# A nanobody against Cas2 from Thermus

An arginine projects from a helix of the CRISPR-associated endoribonuclease Cas2 from Thermus, and the starting nanobody meets it with the backbone of its CDR1 loop. None of the binders described here has been made or assayed; structures and binding outcomes alike are computed.

Target sequence: MAKRLYAVAYDIPDDTRRIKLANLLKSYGERVQLSVFECYLDEKLLEDLRARARRLLDLGQDALRIYPVAGRVEVLGVGPLPSPRELAVV

Starting nanobody: QVQLQESGGGLVQAGGSLRLSCAASGSTSDILNTGWYRQAPGKEREFVAGIKIGGKTDYADSVKGRFTISRDNAKNTVYLQMNSLKPEDTAVYYCAVRVDPGYGGGLSDESGYKYWGQGTQVTVSS

The predicted pose of the binder on its target:
Amino acid sequence: MAKRLYAVAYDIPDDTRRIKLANLLKSYGERVQLSVFECYLDEKLLEDLRARARRLLDLGQDALRIYPVAGRVEVLGVGPLPSPRELAVV
Amino acid sequence: QVQLQESGGGLVQAGGSLRLSCAASGSTSDILNTGWYRQAPGKEREFVAGIKIGGKTDYADSVKGRFTISRDNAKNTVYLQMNSLKPEDTAVYYCAVRVDPGYGGGLSDESGYKYWGQGTQVTVSS
Repeated sequence: MAKRLYAVAYDIPDDTRRIKLANLLKSYGERVQLSVFECYLDEKLLEDLRARARRLLDLGQDALRIYPVAGRVEVLGVGPLPSPRELAVV
Repeated sequence: QVQLQESGGGLVQAGGSLRLSCAASGSTSDILNTGWYRQAPGKEREFVAGIKIGGKTDYADSVKGRFTISRDNAKNTVYLQMNSLKPEDTAVYYCAVRVDPGYGGGLSDESGYKYWGQGTQVTVSS
């Protein structure tokens, strides 16, 4: 299955649940903003992420949005810090 | 509740290649990250390579360019392709997995790996 870029954004008031959700997302992708990750996922990984996130969230208080990204991401200002290898390639 | 079985170890001459396998069973849907560690006689266990469920990898400097970690999601199996083997690569190789969705440490942080295999011996003769 082909992988596609997703932006995953959340708004979670509880500090413990927020940290756990962010740490989960680190296994799937990279933090690009305080509450936004970019994850390169195929359909199976997306469903897996969705299922795991449901187990962490309080659906009465928390919000999570998953946006498929069609095209290139435009970055103004600073973005995620690249690894040293990625800096050498740019 | 995850069981890991390493295989593919053995005796090989310097310059040779081996492919290690780490087959997972049990609650495999809980696995987030898989790592390979090794321990030579008289040394501390050290990180070799790791892979996140999302595909990102990391390697110890001593194996970069020689070893490749990969994952077959359909088989719940992670592989370590070891090329250009040296006598210094002689060790027991262990695979390990993280299942804790709240753990945020990097792939090389040994404390985050909850389940470990029993190990497979790799011996590289000169």

Residues are numbered sequentially along each chain, without an antibody numbering scheme. The arginine is target R52, which hydrogen-bonds to the backbone of binder S29, D30 and I31. Nearby, target L24, Y28 and L45 offer a greasy surface beside the polar K26 and S27. Each step makes substitutions in the working design, the best binder so far, and they are discarded unless described as kept.

## The CDR2 turn and the neighbouring loops

Step 1, G54A/G104H, reduces predicted target engagement. Binder G54 in CDR2 hydrogen-bonds through its backbone to target K3 and to the backbone of target S27. Alanine keeps the first bond and touches target Y28, but loses the second, and binder I31 releases target R52. Position 104 in CDR3 only grazes the target with either residue. The turn may need glycine's flexibility, although the histidine could share the blame.

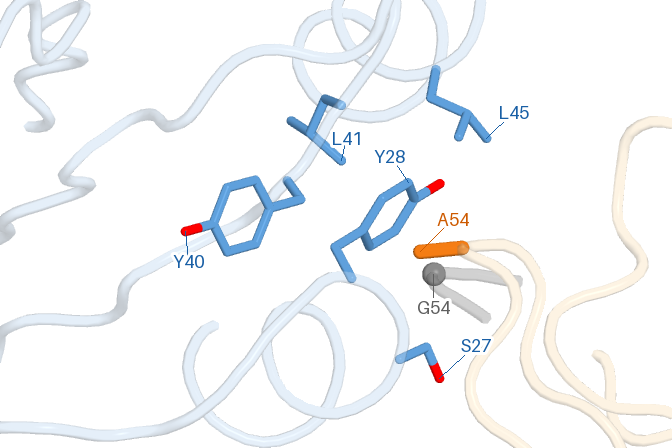
G54A near target S27, Y28 and L45, with the old side chain gray, the new one orange and target residues blue. Here and below, any dashes link polar atoms that lie close in one sampled model; the description keeps to bonds found in a majority of the models.

Step 2, L32I/G54Y, is a large predicted loss for binding. Binder L32 in CDR1 lies against target L24, S27 and R52, but the variant cannot be placed reliably. Isoleucine branches closer to the backbone than leucine, and tyrosine puts a ring into a close backbone approach; either could spoil the fit.

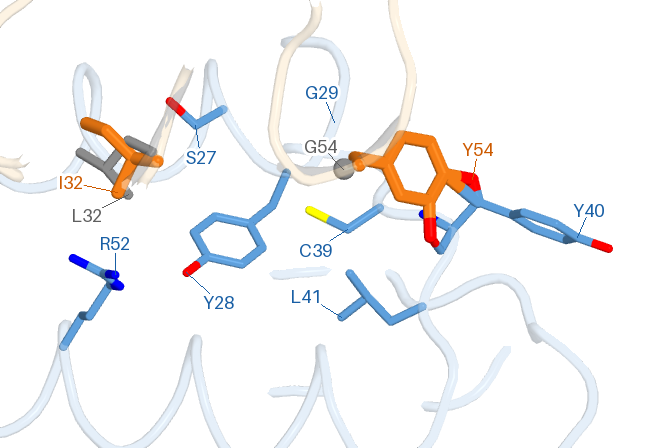
L32I/G54Y with target S27, Y28, Y40 and R52.

Step 3, P101R/G104T, makes the modelled hold much looser and leaves the binding geometry uncertain. Binder P101 in CDR3 rests on target L24 and L56 and shares a backbone hydrogen bond with the former. A flexible, charged arginine probably suits these leucines poorly, though its effect cannot be separated from the threonine's.

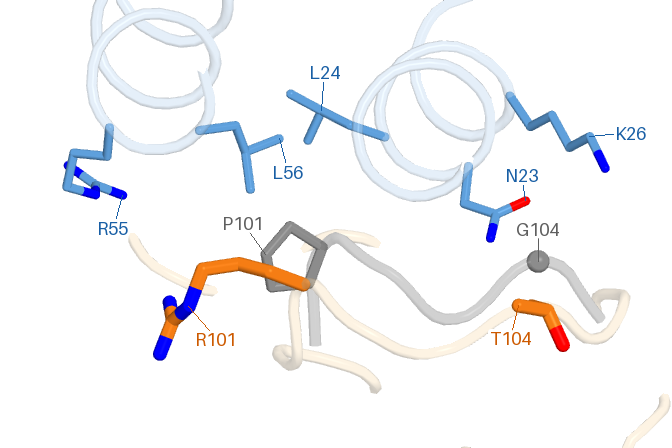
P101R/G104T with target N23, L24, R55 and L56.

Step 4, I53N/Y103L, is predicted to be strongly destabilizing for binding, and no dependable arrangement emerges. Binder I53 in CDR2 covers target S27, Y28 and L45, whereas binder Y103 merely brushes target N23. Putting an amide on that largely nonpolar patch is the likelier cause.

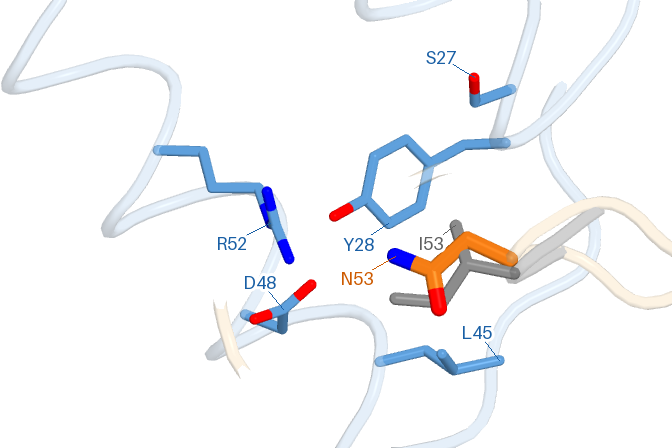
I53N, overlaid on the earlier design's pose, with target S27, Y28 and L45.

## Side chains facing the target's helices

In step 5, L32S, predicted engagement falls sharply and the binder's position becomes unclear. This single substitution shows that binder L32 matters. Serine is presumably too short and polar to cover target L24 and the hydrocarbon stem of target R52.

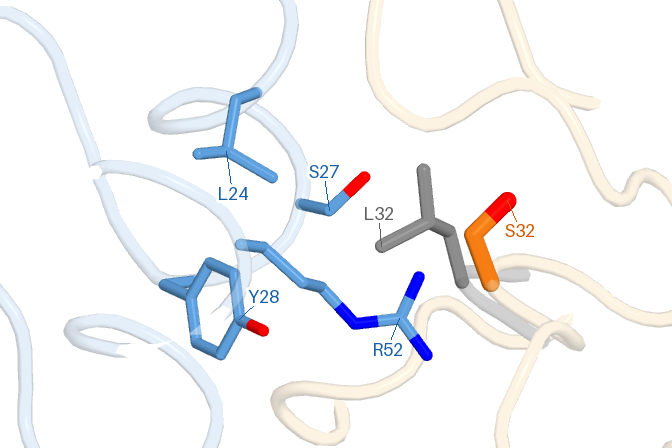
L32S with target L24, S27 and R52.

Step 6, I53Y, amounts to a loss in predicted binding, again without a trustworthy placement. Tyrosine offers ample nonpolar surface, so the result suggests that the patch at target Y28 and L45 selects for shape too, preferring a compact branched chain to a long, flat one.

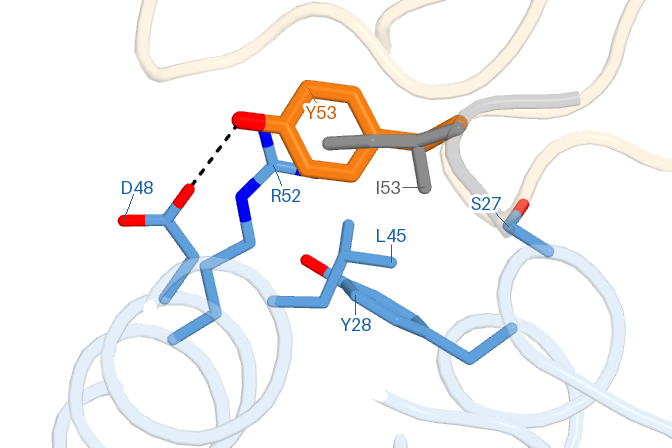
I53Y with target S27, Y28 and L45.

Step 7, K52A/R98K, leaves the modelled hold neither tighter nor looser. Alanine at binder position 52 still touches target S27 but gives up the lysine's hydrogen bond to the backbone of target K26. Neither residue at binder position 98 makes a lasting contact. Binder P101 gains contacts with target N23 while binder I31 loses its bond to target R52, so gains and losses may cancel.

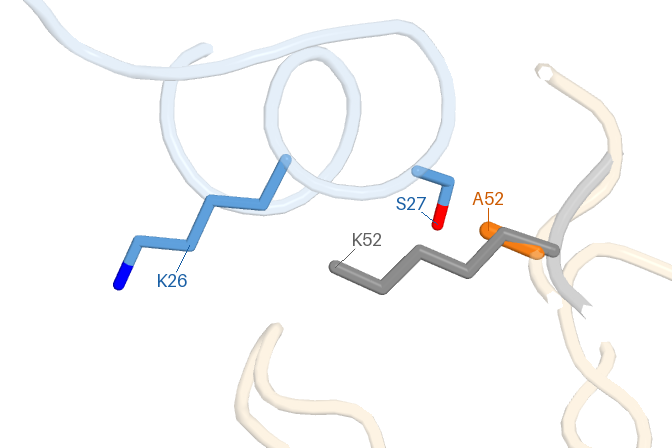
K52A with target K26 and S27.

Step 8, G55L, proves strongly destabilizing for the predicted complex, which has no well-defined geometry. Binder G55 in CDR2 has no persistent contact to lose, so the contacts do not explain this. An effect on the loop's conformation is possible.

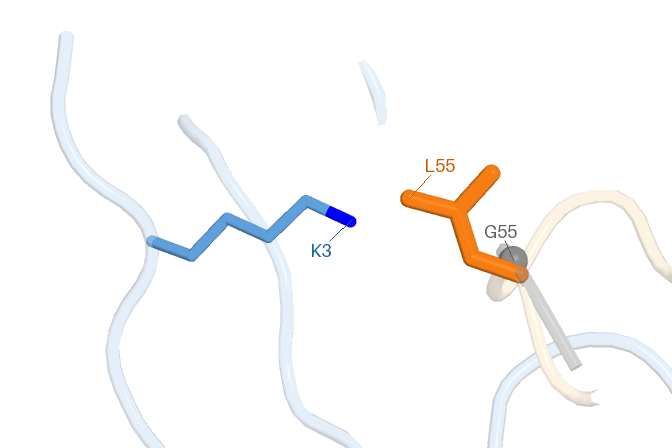
G55L with target K3.

With I53Q/P101S in step 9, predicted engagement is greatly reduced and the binder finds no reliable seat. Both substitutions replace nonpolar contacts with polar groups, one facing target Y28 and L45, the other target L24 and L56. Either could account for the result.

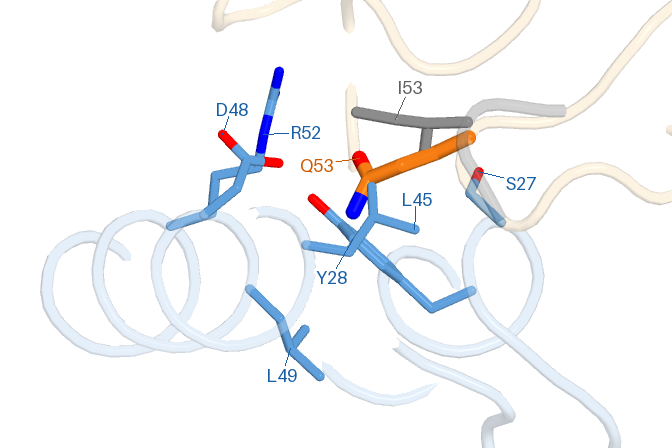
I53Q, overlaid on the earlier design's pose, with target S27, Y28 and L45.

Step 10, I31Y/I53F, is another large loss in predicted binding, with the docking unresolved. Binder I31 bonds to target R52 through its backbone, which tyrosine could in principle also do. Suspicion falls more on phenylalanine, given the result for a ring at position 53 in step 6, but the pair is not separated.

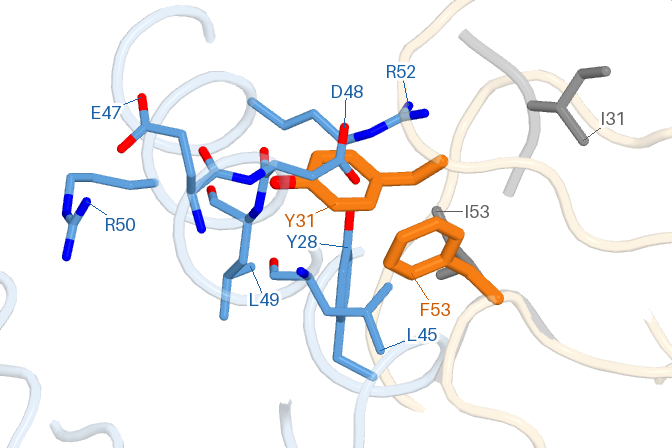
I31Y/I53F, overlaid on the earlier design's pose, with target Y28, L45, D48 and R52.

## Around target K26 and S27

Step 11, N33D, tightens the predicted hold and is kept in the working design. Aspartate in CDR1 retains the asparagine's hydrogen bond to target S27, but the whole binder shifts. Binder D100 in CDR3 now lies against target R52 and forms a salt bridge with it, and binder K52 gains contact with target K26. In exchange, binder D30 and I31 release target R52, and binder L32 leaves target S27.

A carboxylate is a strong hydrogen-bond acceptor, and negative charge should suit this lysine- and arginine-rich surface. Much of the benefit may nonetheless be indirect, arising from a salt bridge made by a residue that has not changed.

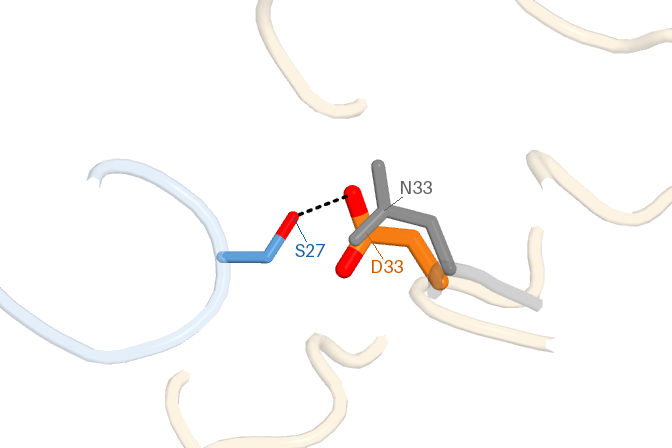
N33D with target S27.

Step 12, K52V/I53P, is computed to be strongly destabilizing for binding and yields no credible placement. Valine cannot make the lysine's bond to the backbone of target K26, and proline removes the isoleucine covering target Y28 and L45. Since step 7 tolerates losing the lysine, proline is the stronger suspect.

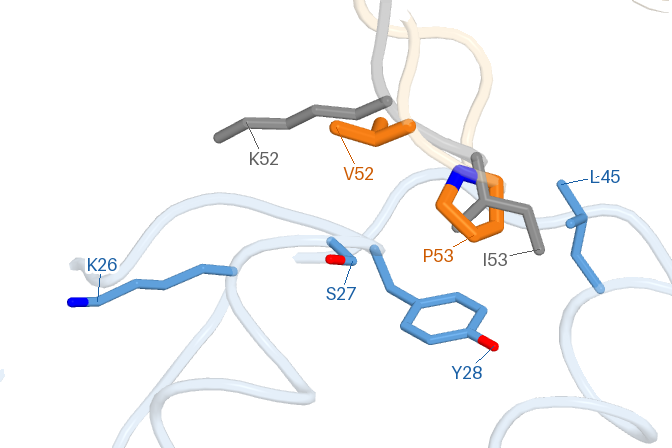
K52V/I53P with target K26, S27, Y28 and L45.

After step 13, G105D, predicted engagement is comparable to that of the working design, so the substitution is not kept. Glycine at this CDR3 position only skims target N23, while aspartate forms a salt bridge with target K26. An exposed ion pair may barely repay the cost of shedding water and restraining a flexible loop.

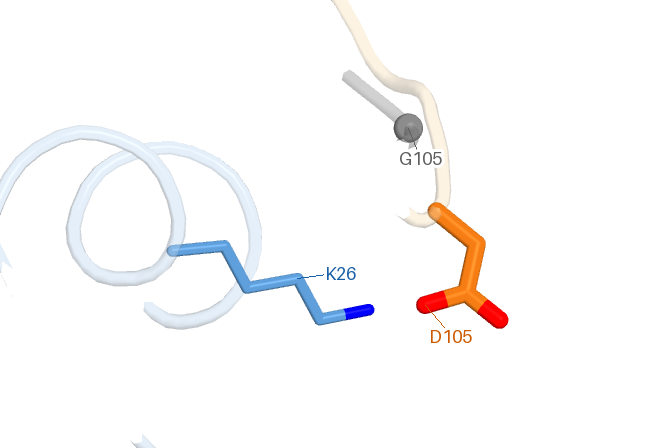
G105D with target K26.

Step 14, I53P, is by itself a large predicted loss, and the binder's placement is again doubtful. Proline alone thus suffices for an outcome like that of step 12. It probably reaches less of target Y28 and L45 while constraining the backbone next to binder G54.

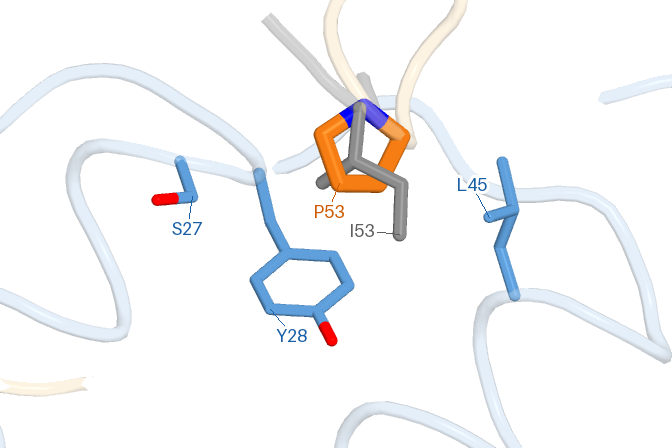
I53P with target S27, Y28 and L45.

Step 15, D33L/R98T, loosens the modelled hold. In the working design, binder D33 and R98 both hydrogen-bond to target S27; leucine scarcely reaches it, and threonine makes no sustained contact. The binder shifts, recovering starting contacts at its D30, L32 and P101 but losing the salt bridge from its D100 to target R52. The polar bonds to the serine plausibly support the arrangement that permits this bridge.

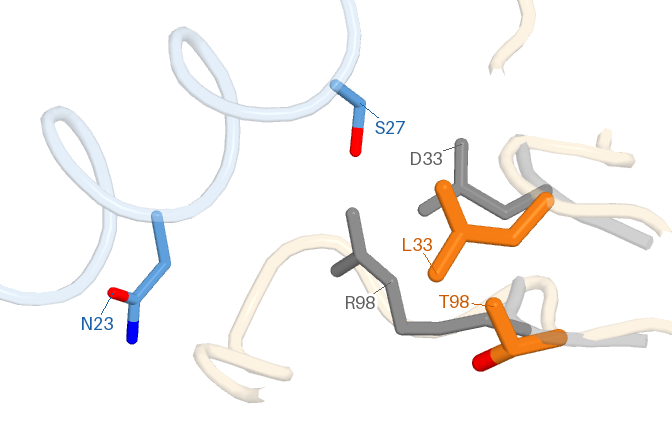
D33L/R98T with target N23 and S27.

Step 16, K52A/S108D, is stabilizing for predicted binding, and both substitutions join N33D in the working design. Alanine keeps contact with target S27 and abandons target K26. Binder S108 in CDR3 only grazes target R85, and aspartate there has no regular partner, so direct contacts do not explain the gain. Both changes make the binder more negative, which may favor this basic site. K52A also appears in the neutral step 7, with a different partner and background, so neither substitution can take sole credit.

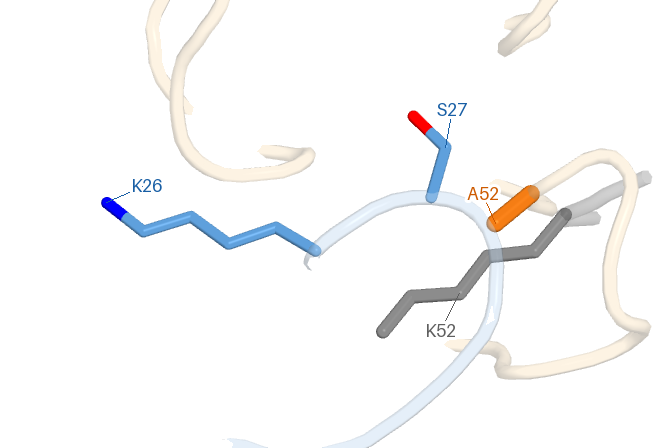
K52A with target K26 and S27.

## CDR2 beside target Y28 and L45

Step 17, G55Y, leaves predicted engagement about the same and is not kept. Tyrosine adds contacts with target K3 and L45 where glycine has none of note, yet they bring no clear benefit. Bulk alone therefore seems an inadequate explanation for G55L in step 8, although the working design has changed in between.

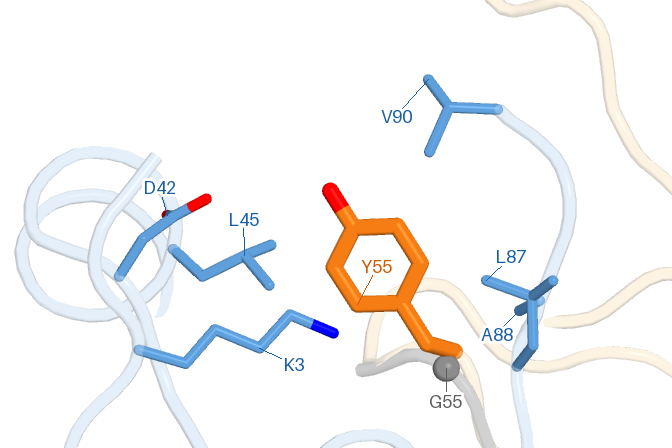
G55Y with target K3, D42 and L45.

Step 18, I53N/G104S, is a large loss for predicted binding. Asparagine hydrogen-bonds to target Y28, still lies against it and makes a backbone bond with target S27, but loses target L45. Position 104 continues to brush target N23. The binder shifts, and although its D30 and P101 gain contacts, its D100 loses salt bridges with target R52 and R55. The new hydrogen bonds apparently cannot replace the nonpolar fit and ion pairs, though the serine may contribute to the loss.

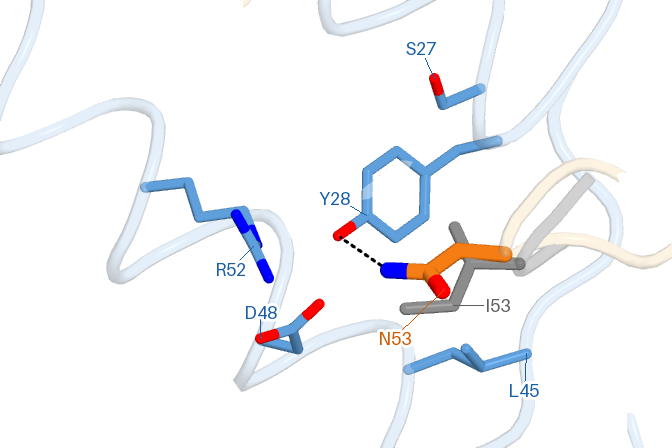
I53N with target S27, Y28 and L45.

## What Cas2 asks of a binder

The best design overall carries N33D/K52A/S108D. It is predicted to bind far better than the starting nanobody, with moderate confidence in the modelled interface.

Final nanobody: QVQLQESGGGLVQAGGSLRLSCAASGSTSDILDTGWYRQAPGKEREFVAGIAIGGKTDYADSVKGRFTISRDNAKNTVYLQMNSLKPEDTAVYYCAVRVDPGYGGGLDDESGYKYWGQGTQVTVSS

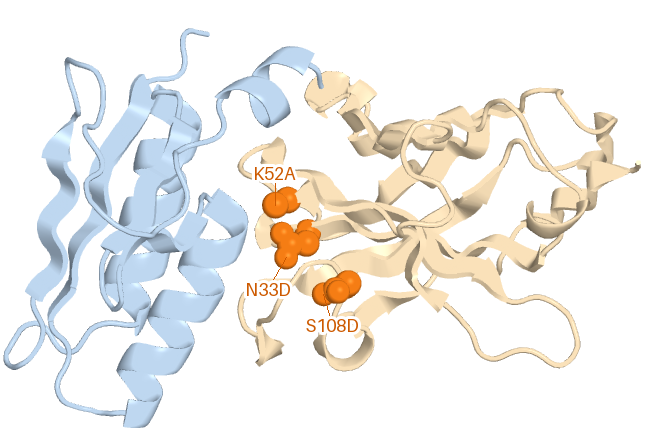
The whole final complex, with the target pale blue, the binder pale orange and side chains that differ from the start as orange spheres.

The predictions favor two aliphatic anchors: binder L32 against target L24 and R52, and binder I53 against target S27, Y28 and L45. Every variant that replaces either fares worse, with single substitutions counting against serine at 32 and tyrosine or proline at 53. Glycine appears preferable at binder position 54, where the backbone bonds to target K3 and S27, although its replacements come only in pairs.

Around these anchors, the predictions favor complementary polar groups. Binder D33 hydrogen-bonds to target S27, binder D100 pairs with target R52 and R55, and binder K56 pairs with target E30, while the backbone of binder S29 retains its bond to target R52. Alanine at binder position 52 and aspartate at 108 help as a pair.

The models argue against polar, aromatic or proline replacements for binder I53, against leucine at 55, and against stripping the polar partners from target S27. Extra contacts at the rim, such as those from G105D and G55Y, bring no predicted advantage on their own.